Mutating a nanobody against a putative pre-16S rRNA nuclease

The binder covers a largely hydrophobic stretch of strand and loop, with parts of the neighbouring helices, on a putative bacterial pre-16S rRNA nuclease. All structures and binding outcomes here are computed, and none is measured.

Target sequence: MGRILGIDYGEKRVGIAITNPLNIPMPLETVSSDRIMHRIEELLNEYEIDLIVVGNPMEGKRREMVERFIEKLKSNVKVKVVEWDESFTSRRAEEVMRKMKKKPSKDRGAVDRIAASIILEEYLSSN

Starting nanobody: QVQLVESGGGSVQAGGSLRLSCAASGVDNMLVVMGWFRQAPGKQREFVAAINVVGGKTYYADSVKGRFTITRDNAKNTMYLQMDSLKPEDTAVYYCNAFIWLPPGRIYAYWGQGTQVTVSS

The two are predicted to dock like this:
Amino acid sequence: MGRILGIDYGEKRVGIAITNPLNIPMPLETVSSDRIMHRIEELLNEYEIDLIVVGNPMEGKRREMVERFIEKLKSNVKVKVVEWDESFTSRRAEEVMRKMKKKPSKDRGAVDRIAASIILEEYLSSN
Amino acid sequence: QVQLVESGGGSVQAGGSLRLSCAASGVDNMLVVMGWFRQAPGKQREFVAAINVVGGKTYYADSVKGRFTITRDNAKNTMYLQMDSLKPEDTAVYYCNAFIWLPPGRIYAYWGQGTQVTVSS
């Protein structure tokens, strides 16, 4: 059974999540947006990936940017790429981090990769 | 040096209850998924329950839904499995499992040594 990638695409940073062998989403990493295509190629070579789920904000200013990323991704990879509505995922990611922030650690990209994990979790719960 | 320490296994009669614990150390807030698997004699290891540290969502095998409850204490990095209404079919070695995110972007799986649960008729 193959893995599923979740992508939270942003102007400067991209959050990545992946399913574990139990099909449970986990935050994986955050990369710069100019490196995302190369990183996805590396992940496709490292893992057996059956599907990439990309969060697509149905409202707001970055919808066109995300749609261009999705088009580029579909033309460059052989695995299936699907969109998922992520209109409130960033707020939910911030709520998750707030509940977890009893520790002194600092991680600027954590919101992004947690958002990607929430995108995957919502997708899998609906399908 | 990640370590998973299980406790709470033992013997009970059918209909009884047990509570398993799994304490994770050496994880420094990098823990992302914790769960339980079990292996009965002559059978393959099977999934029992899991909890996603991100958001706290729980997952259960169909065979234990409604009887087992997984919870987690974030402050202690400890996971619990409350097992109620136990059946002889629940007899197995129960293994704690954890997935831990480590830089640079690698996820590692760790396993405990297992704890025996025996349910008598």
């Amino acid at each position: 059974m193959g893995r599923i990638l979740g992508i939270d695409y942003g102007e400067k940073r991209v959050g990545i999540a992946i399913t574990n062998p139990l099909n449970i989403p986990m935050p994986l990493e955050t990369v710069s947006s100019d490196r995302i295509m190369h990183r996805i190629e590396e992940l496709l070579n490292e893992y057996e990936i059956d599907l990439i789920v990309v969060g697509n904000p149905m409202e707001g200013k970055r919808r066109e940017m995300v749609e261009r990323f999705i088009e580029k991704l579909k033309s460059n990879v052989k695995v299936k790429v699907v969109e998922w509505d992520e209109s409130f995922t960033s707020r939910r990611a911030e709520e998750v981090m707030r509940k977890m922030k009893k520790k002194p650690s600092k991680d600027r990209g954590a919101v992004d990769r947690i958002a990607a994990s929430i995108i995957l979790e919502e997708y899998l719960s609906s399908n | 040096q990640v370590q998973l320490v299980e406790s709470g296994g033992g013997s009970v009669q059918a209909g009884g209850s047990l509570r398993l614990s799994c304490a994770a150390s050496g994880v420094d807030n990098m823990l992302v998924v914790m769960g339980w698997f079990r292996q009965a004699p002559g059978k393959q290891r099977e999934f029992v329950a899991a909890i996603n540290v991100v958001g706290g969502k729980t997952y259960y095998a169909d065979s234990v839904k409604g009887r087992f409850t997984i919870t987690r204490d974030n402050a202690k990095n400890t996971m619990y499995l409350q097992m109620d209404s136990l059946k002889p079919e629940d007899t197995a070695v129960y293994y704690c499992n954890a997935f831990i995110w480590l830089p640079p972007g690698r996820i590692y799986a760790y396993w405990g040594q297992g704890t025996q649960v025996t349910v008598s008729s």

Numbering runs sequentially along each chain, not by an antibody scheme. Each mutant is made from the best design so far and compared with it.

Q: The binder's Val53 (CDR2) grazes target Met100, and Phe99 (CDR3) packs on target Asn20, Pro21 and Met26. If it carried V53T/F99G, would predicted binding get stronger?

A: No, it would weaken instead. No reliable pose emerges. Glycine may leave a gap over target Met26, though either mutation could be responsible.

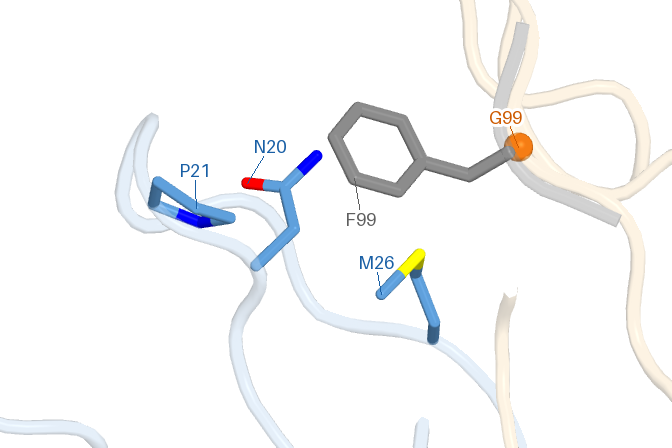
F99G laid onto the earlier pose, with the old side chain gray, the new residue orange, and target Asn20, Pro21 and Met26 blue. Each close-up shows one of several predicted models, with close polar atoms joined by dashes; only those that persist from model to model count as bonds in the text.

Q: Binder Ala50 (CDR2) brushes target Ile24, and Gly105 (CDR3) brushes target Leu28 and Glu29. Does predicted binding get worse or better with A50G/G105L?

A: Worse, most likely. The mutant has no dependable placement, and such faint original contacts do not explain why.

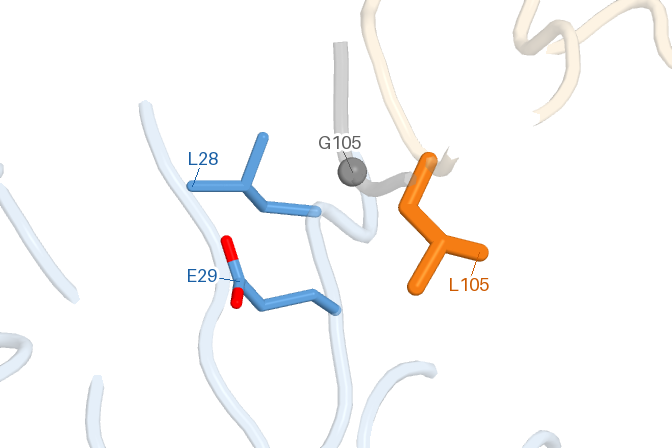
G105L laid onto the earlier pose, near target Leu28 and Glu29.

Q: Binder Val32 (CDR1) rests on target Met26 and Pro27. Is V32L predicted to be favourable or unfavourable for binding?

A: Strongly favourable, and it is carried forward. Leucine touches the same residues, so its longer reach probably fills this hydrophobic spot more snugly.

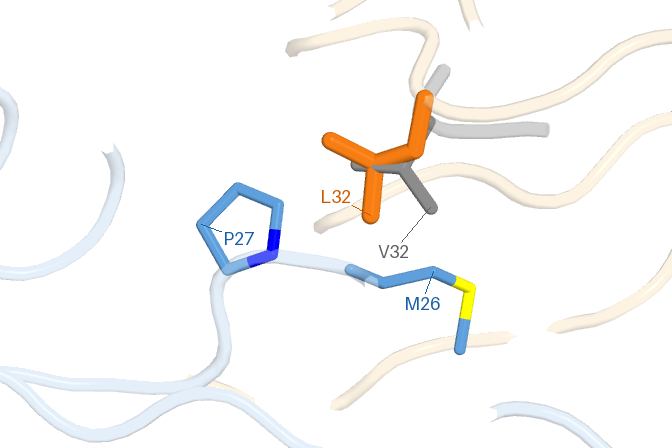
V32L beside target Met26 and Pro27.

Q: Binder Val33 (CDR1) packs against target Ile24 and Met26, while Val53 skims target Met100. Is V33A/V53N predicted to help, hurt or be neutral?

A: It hurts greatly, leaving the pose uncertain. Alanine probably covers the hydrophobic strand less well, although the polar asparagine may share the blame.

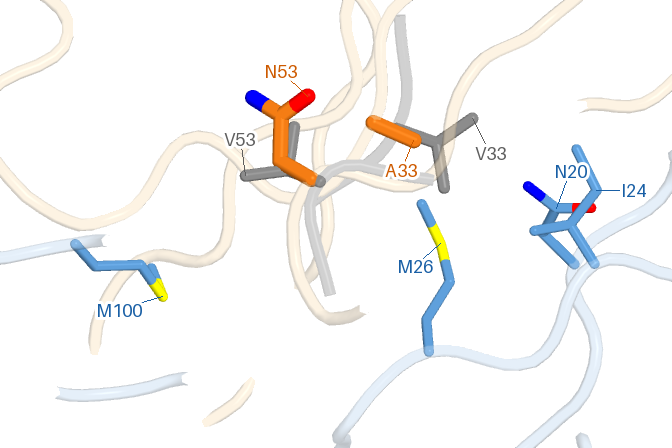
V33A/V53N with target Asn20, Ile24, Met26 and Met100.

Q: Binder Trp101 (CDR3) packs on target Leu28 and Arg113 and hydrogen-bonds to the Leu28 backbone; Ala50 lies lightly against target Ile24. Would A50V/W101F strengthen predicted binding?

A: No, it would weaken sharply, with no trustworthy pose. Phenylalanine lacks tryptophan's hydrogen-bond donor, but crowding by valine could equally be the cause.

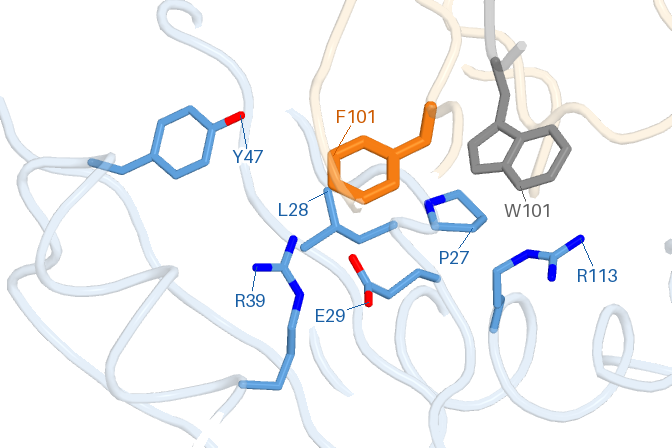
W101F among target residues including Pro27, Leu28, Glu29 and Arg113.

Q: Binder Trp101 still meets target Leu28 and Arg113, and Gly105 just reaches Leu28. Is predicted binding worse or better with W101L/G105P?

A: Better, most likely, and both mutations are kept. Leu101 retains only the packing on target Leu28, so the backbone hydrogen bond appears dispensable. Pro105 settles against target Glu29 and may stiffen CDR3, but neither mutation can be credited alone.

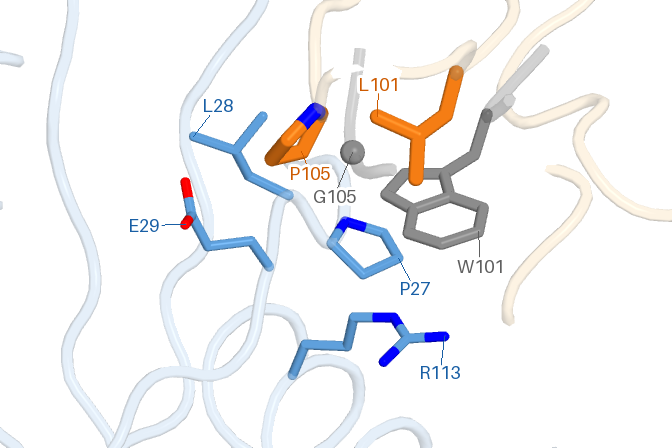
W101L/G105P with target Pro27, Leu28, Glu29 and Arg113.

Q: Binder Phe99 covers target Asn20, Pro21 and Met26, and Leu101 touches target Leu28. State whether F99E/L101W is predicted to be favourable or unfavourable.

A: Highly unfavourable. Glu99 hydrogen-bonds to target Asn20 and still packs on it and Met26, while Trp101 regains its bond to the Leu28 backbone. However, the Pro21 contact goes, and the binder's framework Phe37 leaves target Leu22. The new hydrogen bonds may not repay the lost packing.

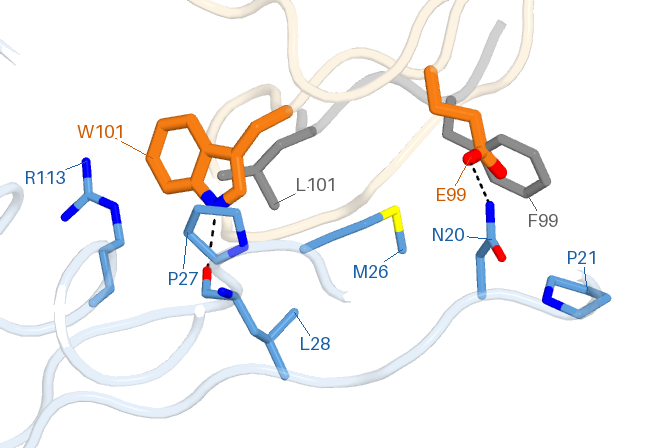
F99E/L101W with target residues including Asn20, Met26 and Leu28.

Q: In CDR3, Leu101 sits on target Leu28, and Ile107 on target Met26 and Leu28. Rate the predicted effect of L101P/I107P: helps, hurts or neutral?

A: It hurts badly. Both prolines touch target Met26 and Leu28, and Pro107 adds Tyr47. Binder Met30 gains target Met100 and binder Leu31 gains target Pro27 and Arg113, but binder Leu32 loses its packing and Arg106 its salt bridge to target Glu46. The prolines probably reshape CDR3 and displace CDR1.

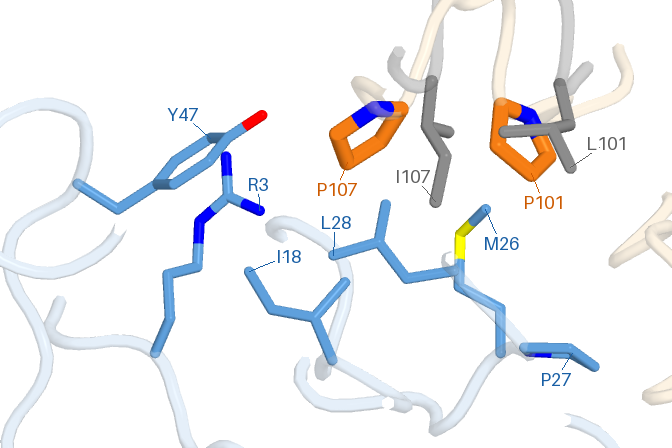
L101P/I107P with target residues including Met26, Leu28 and Tyr47.

Q: Binder Phe99 lies over target Asn20, Pro21 and Met26, and Pro105 against target Glu29. With F99Y/P105K, would predicted binding get stronger?

A: No, it would get weaker. Both new residues keep the same partners, and lysine forms no salt bridge with target Glu29. The contacts leave the decline unexplained, though losing proline may loosen the loop.

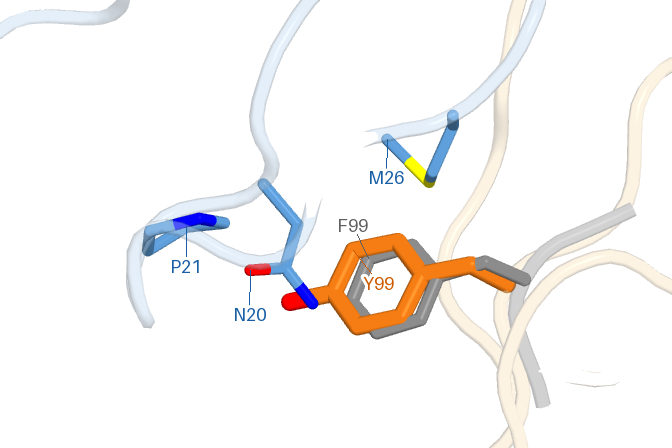
F99Y beside target Asn20, Pro21 and Met26.

Q: Binder Leu101 leans on target Leu28. Does L101G make predicted binding worse or better?

A: Worse, most likely. Glycine makes no lasting target contact, and binder Arg106 loses its salt bridge to target Glu46. Leucine may therefore help hold CDR3 in shape.

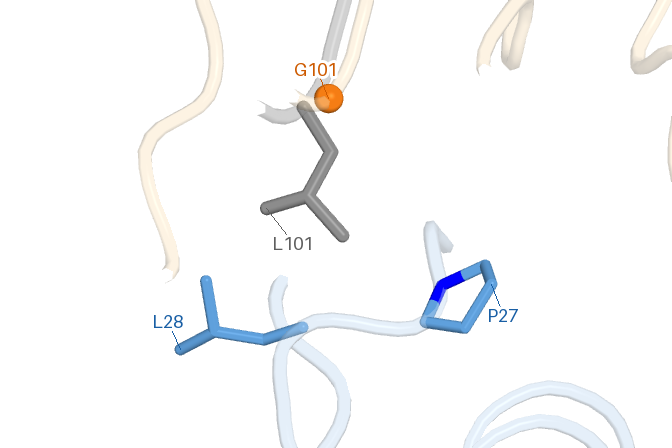
L101G near target Pro27 and Leu28.

Q: Binder Leu32 packs on target Met26 and Pro27, and Arg106 (CDR3) pairs with target Glu46. Is L32I/R106H expected to be favourable or unfavourable for binding?

A: Very unfavourable. Ile32 keeps target Met26 but loses Pro27, and His106 offers Glu46 a hydrogen bond in place of the salt bridge. Binder Phe99 picks up target Leu22. Isoleucine's different branching and histidine's short, mostly uncharged side chain could both be costly.

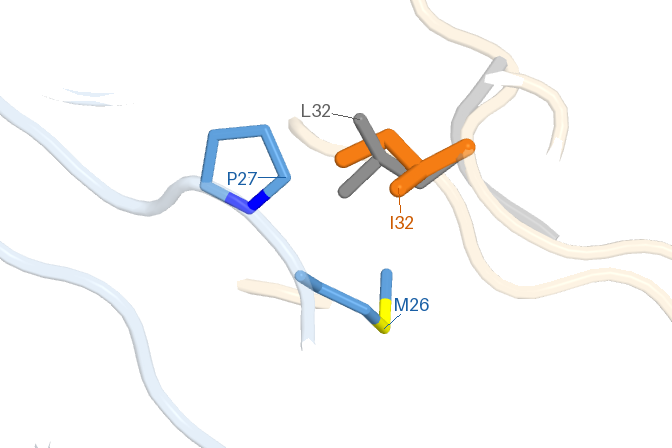
L32I beside target Met26 and Pro27.

Q: Binder Pro105 rests against target Glu29. Rate P105D for predicted binding: helps, hurts or neutral?

A: It hurts severely, and the binder cannot be placed with confidence. Aspartate probably repels target Glu29 while giving up proline's rigidity.

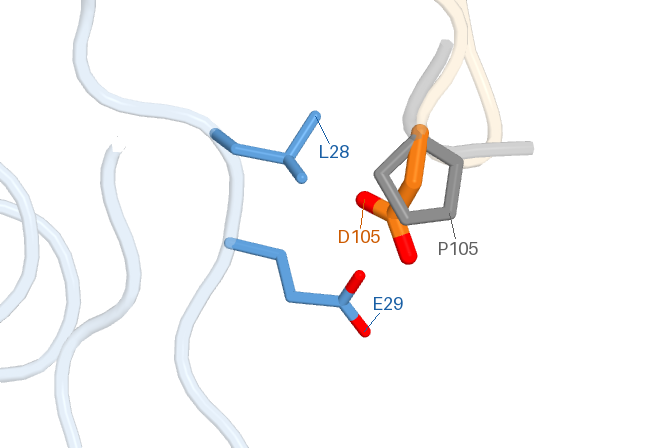
P105D laid onto the earlier pose, near target Leu28 and Glu29.

Q: Binder Lys57 (CDR2) packs on target Glu121 and hydrogen-bonds to target Ser125; Phe99 contacts target Asn20, Pro21 and Met26. If the binder carried K57I/F99L, would predicted binding strengthen?

A: No, it would weaken greatly, and no convincing pose is found. Isoleucine cannot hydrogen-bond through its side chain and probably suits this polar helix surface poorly, but the leucine's share is unknown.

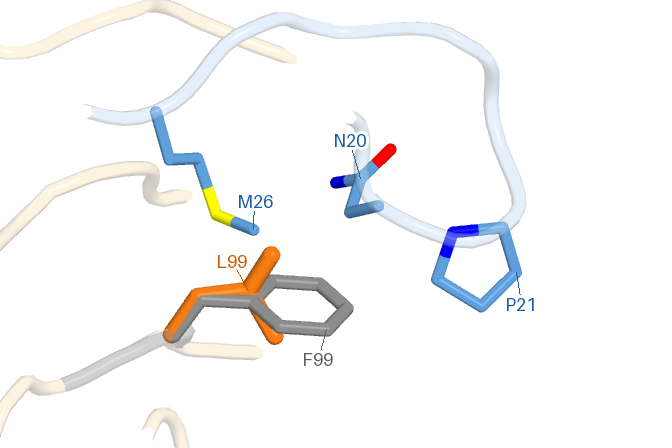
F99L laid onto the earlier pose, with target Asn20, Pro21 and Met26.

Q: Binder Ala50 makes only glancing contact with target Ile24. Is predicted binding worse or better with A50L?

A: Much worse, most likely, with no reliable pose. There is probably too little room for leucine. Mutants with glycine or valine here also fared worse, albeit with other mutations present, so alanine may be about the size that fits.

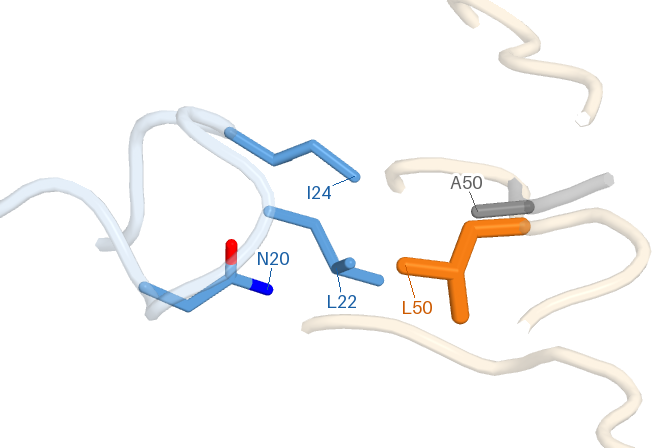
A50L near target Asn20, Leu22 and Ile24.

Q: Binder Gly55 (CDR2) hardly reaches target Val96, and Phe99 packs on target Asn20, Pro21 and Met26. State whether G55L/F99D is predicted to be favourable or unfavourable.

A: Favourable, and both mutations are carried forward. Leu55 packs on target Ile118 and Glu121. Asp99 hydrogen-bonds to target Asn20 and keeps Met26, while binder Leu101 slips off target Leu28. The new helix packing is a plausible source of the gain, since glutamate at 99 also bonded to Asn20 in a mutant that fared poorly, but neither mutation is tested alone.

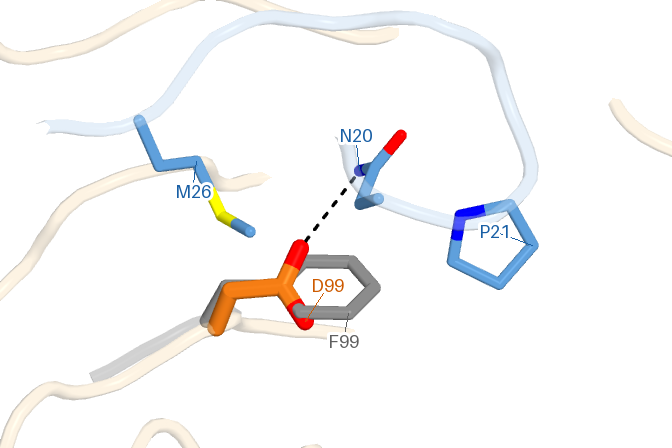
F99D beside target Asn20, Pro21 and Met26.

Q: Binder Asn52 (CDR2) touches target Ile24 and hydrogen-bonds to the backbone of target Pro25. Is N52Y predicted to help, hurt or be neutral?

A: It hurts a great deal. Tyrosine packs on target Ile24, Pro25 and Pro27 and hydrogen-bonds to Ser117, but the backbone bond disappears, and binder Asn29 parts from target Lys102. The compact asparagine probably anchors the strand in a way the bulky ring cannot.

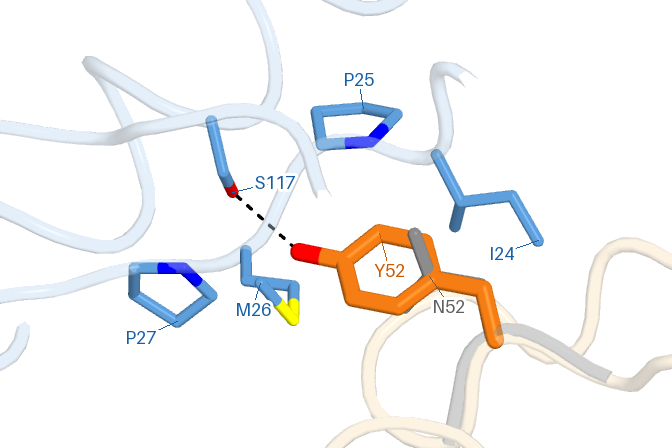
N52Y with target Ile24, Pro25, Met26, Pro27 and Ser117.

Q: In CDR2, Leu55 packs on target Ile118 and Glu121, and Tyr59 on target Ile24. Would L55F/Y59D make predicted binding stronger?

A: No, it would weaken. Phe55 contacts target Val96, Ser117 and Ile118, and Asp59 scarcely reaches Ile24. Binder Lys57 loses its bond to target Ser125, and binder Asn29 leaves target Lys102. Uncovering Ile24 and shifting CDR2 along the helix may both contribute.

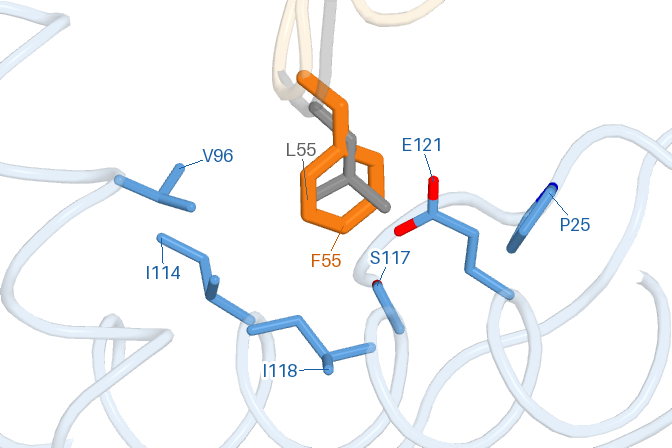
L55F with target residues including Val96, Ser117, Ile118 and Glu121.

The best design overall carries V32L/G55L/F99D/W101L/G105P. It is predicted to bind far better than the starting nanobody, with a confidently modelled interface.

Final sequence: QVQLVESGGGSVQAGGSLRLSCAASGVDNMLLVMGWFRQAPGKQREFVAAINVVLGKTYYADSVKGRFTITRDNAKNTMYLQMDSLKPEDTAVYYCNADILLPPPRIYAYWGQGTQVTVSS

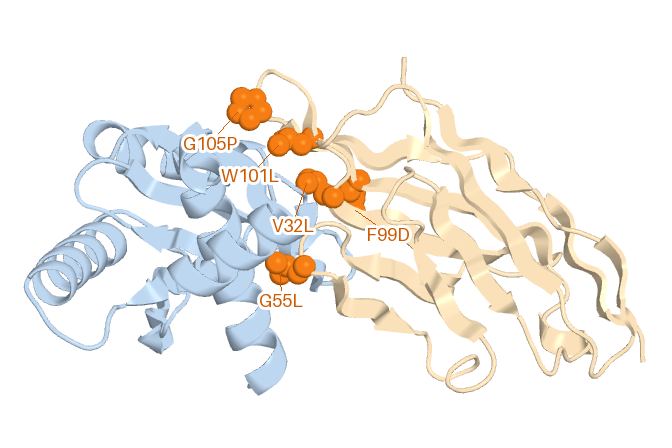
The final complex, with the target pale blue, the binder pale orange, and side chains that differ from the start as orange spheres.

The predictions favour hydrophobic cover over the target's stretch from Leu22 to Leu28. Binder Leu32, the clearest individual gain, sits on Met26 and Pro27. It is joined by binder Val33 and Tyr59 on target Ile24, Ile107 on target Met26 and Leu28, and framework Phe37 and Phe47 on target Leu22. Binder Val54 and Leu55 extend this packing to the helix at target Ile114 and Ile118.

The favoured polar contacts join binder Asn52 to the target's Pro25 backbone, Lys57 to target Ser125, Arg106 to target Glu46, and Asp99 to target Asn20. Asp99 and Leu55 are supported only as a pair, as are Leu101 and Pro105 at their introduction.

The predictions argue against bulk at binder positions 50 and 52, glycine at 101, prolines at both 101 and 107, and aspartate at 105 facing target Glu29. Extra contacts seem a poor trade when they displace the established ones.